Antibody Fv variants against quinol monooxygenase YgiN

The target was quinol monooxygenase YgiN from Actinomycetes, whose residues carry no prefix here: MQVMIRCKVKPDEVARNLELLETVYEELESVQPDGLRYATFQLEDKVTFVAFVEMEDGPGVLRPLEAFQRYRATLDERCDEPSVMTMLHEVGSYRFH

The starting Fv, with its heavy (H:) and light (L:) chains each numbered sequentially, was: VH: QVQLQQSGPRLVRPSQTLSLTCAISGDSITNADFPWNWIRQSPSRGLEWLGYTLYLGSFYNDYAVSVKSRITVNPDTSRNQFTLQLNSVTPEDTALYYCARNKIFGPLEYWGQGTLVTVSS VL: QSALTQPASVSGSPGQSITISCTGTSSDVDKLDGVSWYQQHPDKAPKVLLYYVSVRISGVSSRFSGSKSGNTASLTISGLQAEDQADYHCSSPSKDEPFVFGGGTKLTVL

All structures and binding outcomes described here were predicted by a computational model, and none was measured in an experiment.

The first variant carried H:F105L in CDR-H3, and predicted affinity fell sharply. H:Phe105 had rested against Leu62, Phe68 and Arg72 in a helical part of the target, whereas with leucine the model could not place the antibody reliably. Leucine is also hydrophobic, so the patch probably needed the size or flat face of the ring.

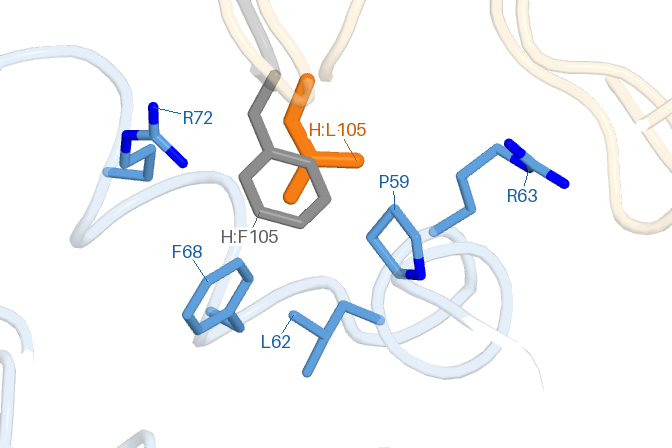
H:F105L is shown near Leu62, Phe68 and Arg72, with the old side chain in gray, the new one in orange and target residues in blue. Each close-up shows one of several predicted models, with close polar atoms joined by dashes; only those that persist from model to model count as bonds in the text.

Pairing L:K31H in CDR-L1 with L:V55K in CDR-L2 also brought a large fall in predicted affinity. L:Lys31 had formed a salt bridge with Glu66, and L:Val55 had lain against Glu77. No dependable complex emerged after the edits. Histidine, being mostly neutral, would likely weaken the bridge, but the two effects could not be separated.

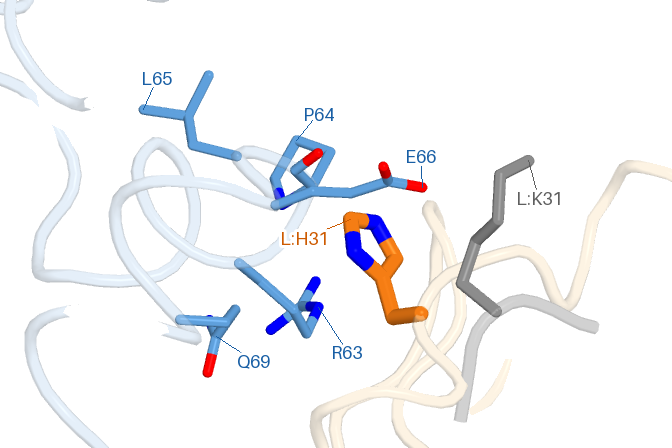
L:K31H is shown with target residues Arg63, Glu66 and Gln69.

With H:I104F in CDR-H3 and L:Y52R in CDR-L2, predicted affinity dropped far below that of the start. H:Ile104 had contacted Pro59, while L:Tyr52 had hydrogen-bonded to Gln69 and leaned on Ala73. The new binding geometry was uncertain. Either extra bulk near Pro59 or a positive charge near Arg72 might have been responsible.

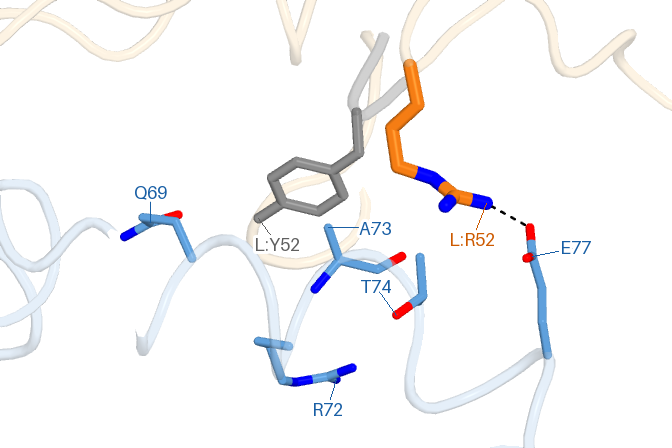
L:Y52R is shown beside Gln69, Arg72 and Ala73 of the target.

The next variant combined H:I104Q with L:V55I, and predicted affinity rose. H:Gln104 gave up the contact with Pro59 and only grazed Met85. L:Ile55, one carbon larger than valine, kept Glu77 and also reached Thr74. Elsewhere, H:Asp33 gained contact with Val84, H:Tyr60 with Pro59 and H:Phe105 with Gln69, although H:Leu54 drew back from Pro59. Two like-charge pairs also separated: H:Lys103 and Arg72, and L:Asp33 and Glu66. The gain may have come from this wider settling, and neither edit could be credited alone. Both were carried forward into the working design.

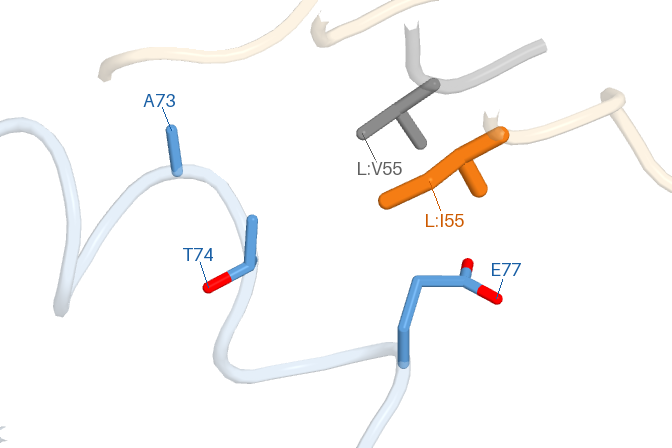
L:V55I is shown with target residues Ala73, Thr74 and Glu77.

Adding H:L54D in CDR-H2 together with L:K31I lowered predicted affinity steeply. In the working design, H:Leu54 had only brushed Pro59, as L:Lys31 had Glu66, yet the variant had no trustworthy docking arrangement. Such light contacts did not readily explain the result, though both edits changed the charge at the edge of the interface.

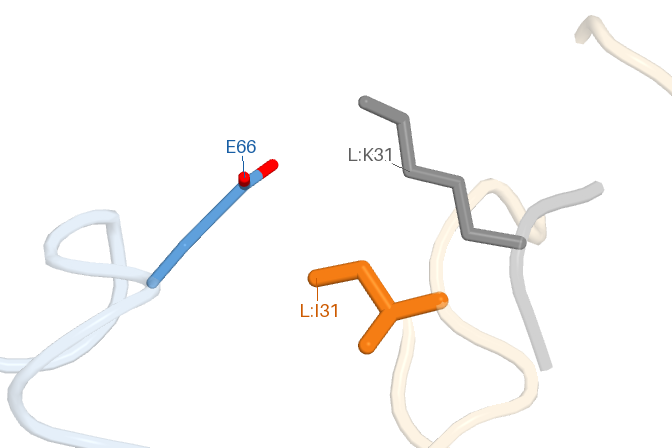
L:K31I is shown near target Glu66, with the variant superimposed on the working design's pose.

L:S94R in CDR-L3 left predicted affinity essentially unchanged. Serine and arginine alike made only glancing contact with Arg63, which suggested that a long, charged side chain could stay clear of the target here. The edit was not kept.

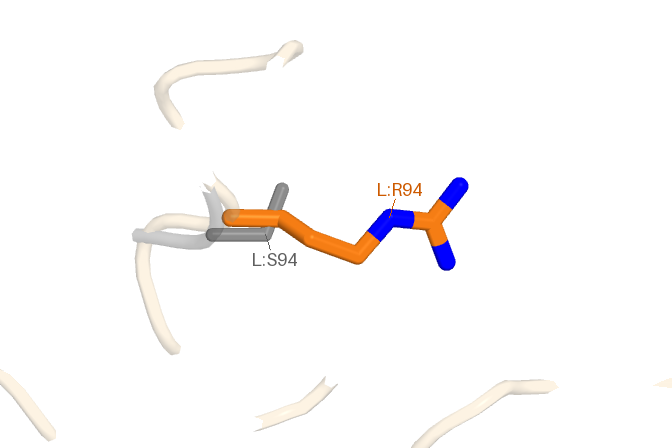
L:S94R is shown with no target residue close enough to be drawn.

When H:Y60N in CDR-H2 was combined with H:K103R in CDR-H3, predicted affinity fell a long way. H:Tyr60 had covered Met1, Gly58 and Pro59. H:Lys103 had made a salt bridge to Asp76 and hydrogen bonds to the side chain and backbone of Ser83. The model settled on no convincing complex for the variant. Asparagine lacks the ring's broad surface, and arginine holds its charge in a wider group than lysine does, so either edit could have spoiled the fit.

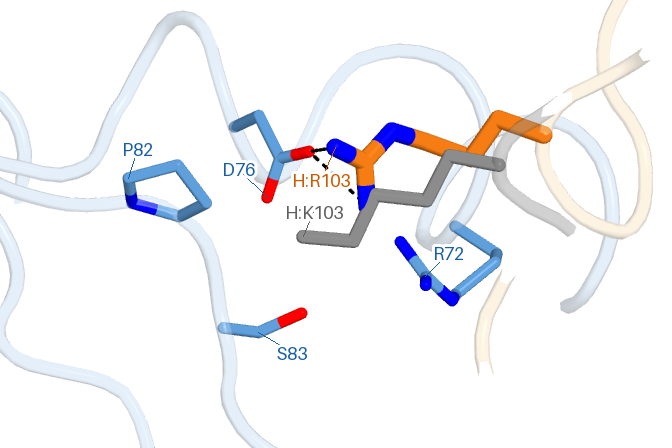
H:K103R is shown among target residues Arg72, Asp76, Pro82 and Ser83.

Predicted affinity fell with the framework edit L:Y51R. L:Tyr51 had lain against Glu77 and hydrogen-bonded to it, while arginine formed a salt bridge with Glu77 and a hydrogen bond to the Ala73 backbone. The heavy chain picked up contacts with Asp57 and Pro59, but H:Ala32 lost Met85, and H:Asp33 lost both Val84 and its hydrogen bond to the Met85 backbone. The new salt bridge seemed to come at the expense of the hold on that target strand.

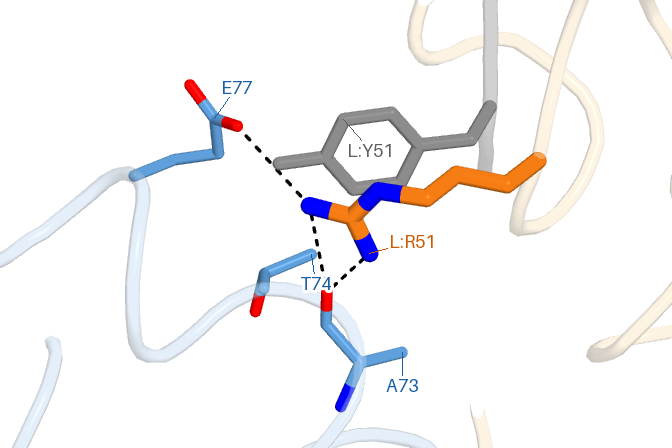
L:Y51R is shown alongside Ala73, Thr74 and Glu77 of the target.

H:D33I in CDR-H1 produced a large drop in predicted affinity. The aspartate had sat against Val84 and Met85 and hydrogen-bonded to the Met85 backbone. With isoleucine, the antibody's placement became unreliable, plausibly because a hydrocarbon side chain cannot partner an exposed backbone group.

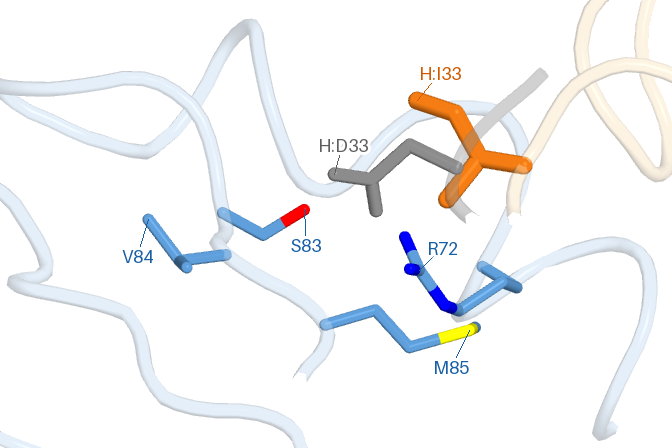
H:D33I is shown next to target residues Ser83, Val84 and Met85.

Reversing a charge with H:K103D sent predicted affinity sharply down. Lysine had linked Asp76 and Ser83, and without it no credible complex was found. Aspartate was probably too short to reach these partners and would be expected to repel Asp76.

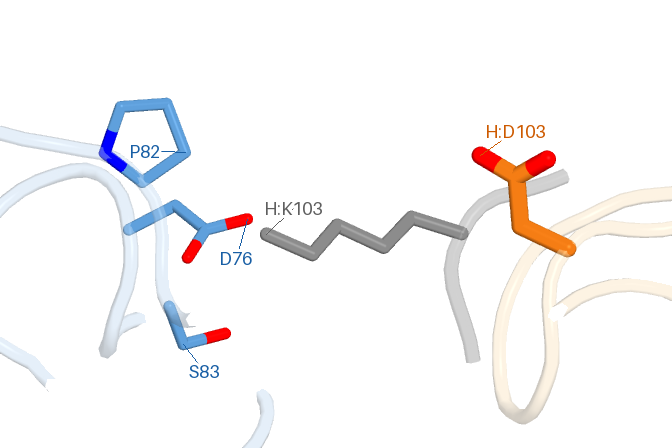
H:K103D is shown with Asp76, Pro82 and Ser83 of the target.

The H:D33V variant fell far below the working design in predicted affinity. As with isoleucine, the aspartate's contacts with Val84 and Met85 gave way to an uncertain binding mode. Since valine is smaller, excess bulk alone seemed an unlikely explanation.

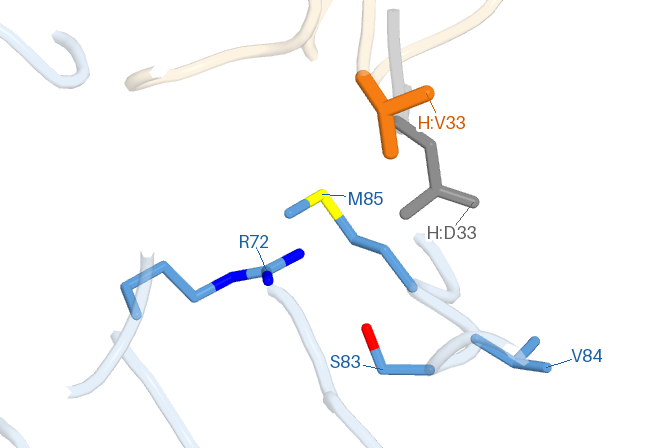
H:D33V is shown near target residues Arg72, Ser83, Val84 and Met85.

At the same position, H:D33S cut predicted affinity heavily too. Serine kept no consistent contact with the target. H:Lys103 also lost its hydrogen bonds to Ser83, H:Phe105 lost Ala73, and L:Asp33 again approached the similarly charged Glu66. Taken together, the three replacements suggested that polarity was not enough, and that aspartate's particular reach and charge helped hold the neighbouring loops against the target.

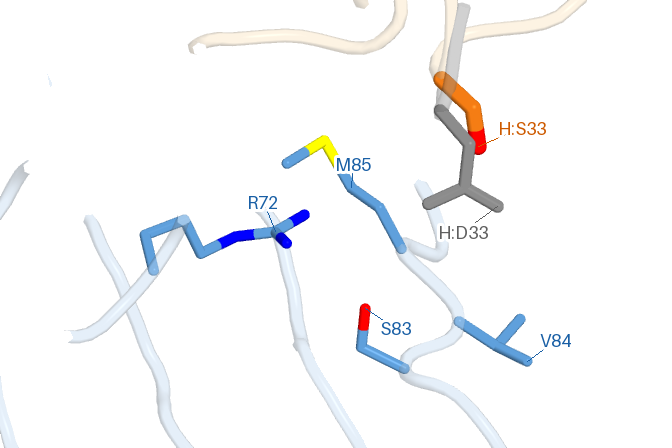
H:D33S is shown beside Ser83, Val84 and Met85 of the target.

A steep fall in predicted affinity followed L:I55R. Isoleucine had nestled against Thr74 and Glu77, and the arginine variant could not be docked with confidence. Although Glu77 is acidic, this position appeared to suit compact nonpolar packing better than a long cation. That reading also fitted the earlier variant containing L:V55K.

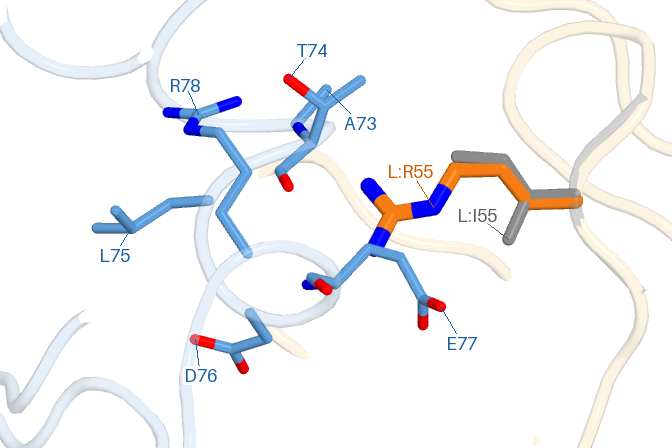
L:I55R is shown near target residues Thr74, Glu77 and Arg78, with the variant superimposed on the working design's pose.

H:A32P in CDR-H1 raised predicted affinity. Alanine had touched Met85, whereas proline lay against both Met85 and Met87. Across the interface, L:Tyr52 gained a hydrogen bond to the Arg70 backbone and contact with Ala73. The proline ring probably offered the methionines more nonpolar surface, and it may have stiffened the loop beside H:Asp33. The edit joined the working design.

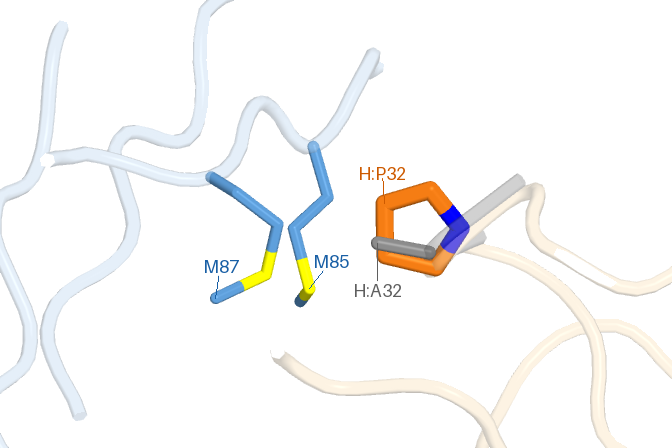
H:A32P is shown with target residues Met85 and Met87.

With L:Y51I, predicted affinity rose above that of the updated working design. Tyrosine's hydrogen bond and packing with Glu77 were replaced by isoleucine's contact with Thr74. Given that arginine had engaged Glu77 and fared worse than tyrosine, a compact fit near Thr74 seemed more useful here than a polar link to the glutamate. This edit was kept as well.

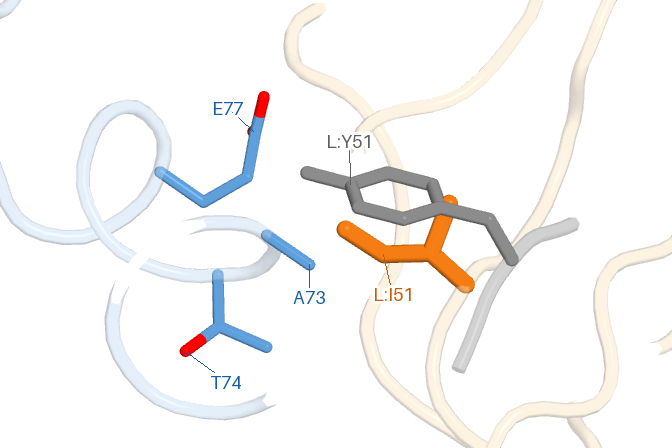
L:Y51I is shown near Ala73, Thr74 and Glu77 of the target.

The best design overall carried H:A32P, H:I104Q, L:Y51I and L:V55I, and its predicted affinity stood far above that of the start, with a confidently modelled interface.

Its sequence was: VH: QVQLQQSGPRLVRPSQTLSLTCAISGDSITNPDFPWNWIRQSPSRGLEWLGYTLYLGSFYNDYAVSVKSRITVNPDTSRNQFTLQLNSVTPEDTALYYCARNKQFGPLEYWGQGTLVTVSS VL: QSALTQPASVSGSPGQSITISCTGTSSDVDKLDGVSWYQQHPDKAPKVLLIYVSIRISGVSSRFSGSKSGNTASLTISGLQAEDQADYHCSSPSKDEPFVFGGGTKLTVL

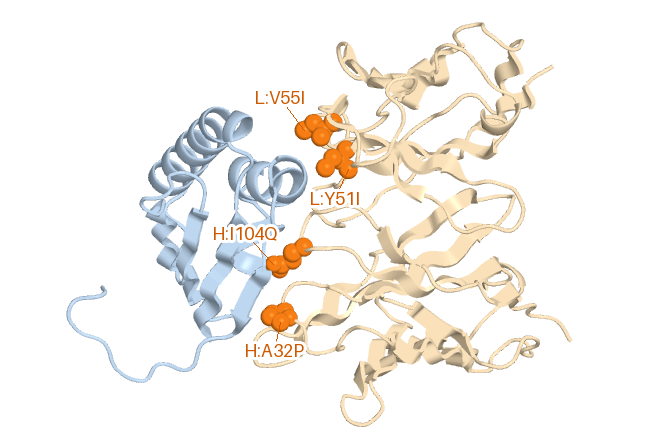
The whole final complex is shown with the target in pale blue, the binder in pale orange and side chains that differ from the start as orange spheres.

Against this target, the predictions favored a binder that held both the strand around Met85 and the adjacent helical surface. On the strand side, they preferred H:Pro32 against Met85 and Met87, H:Asp33 bonded to the Met85 backbone, and H:Lys103 linking Ser83 with Asp76. On the helical side, they preferred aromatic H:Phe105 against Leu62, Phe68 and Arg72, and compact hydrophobic L:Ile51 and L:Ile55 against Thr74. The best design also retained H:Leu56 and H:Tyr60 over Met1 and Pro59, L:Tyr52 along Arg70 to Thr74, and salt bridges from H:Asp62 to Arg63 and L:Lys31 to Glu66, though none of these was tested alone. The predictions argued against swapping the H:Phe105 ring for leucine, replacing H:Asp33 with nonpolar residues or serine, making H:Lys103 acidic, or putting arginine at light-chain position 51 or 55 simply because Glu77 lay nearby.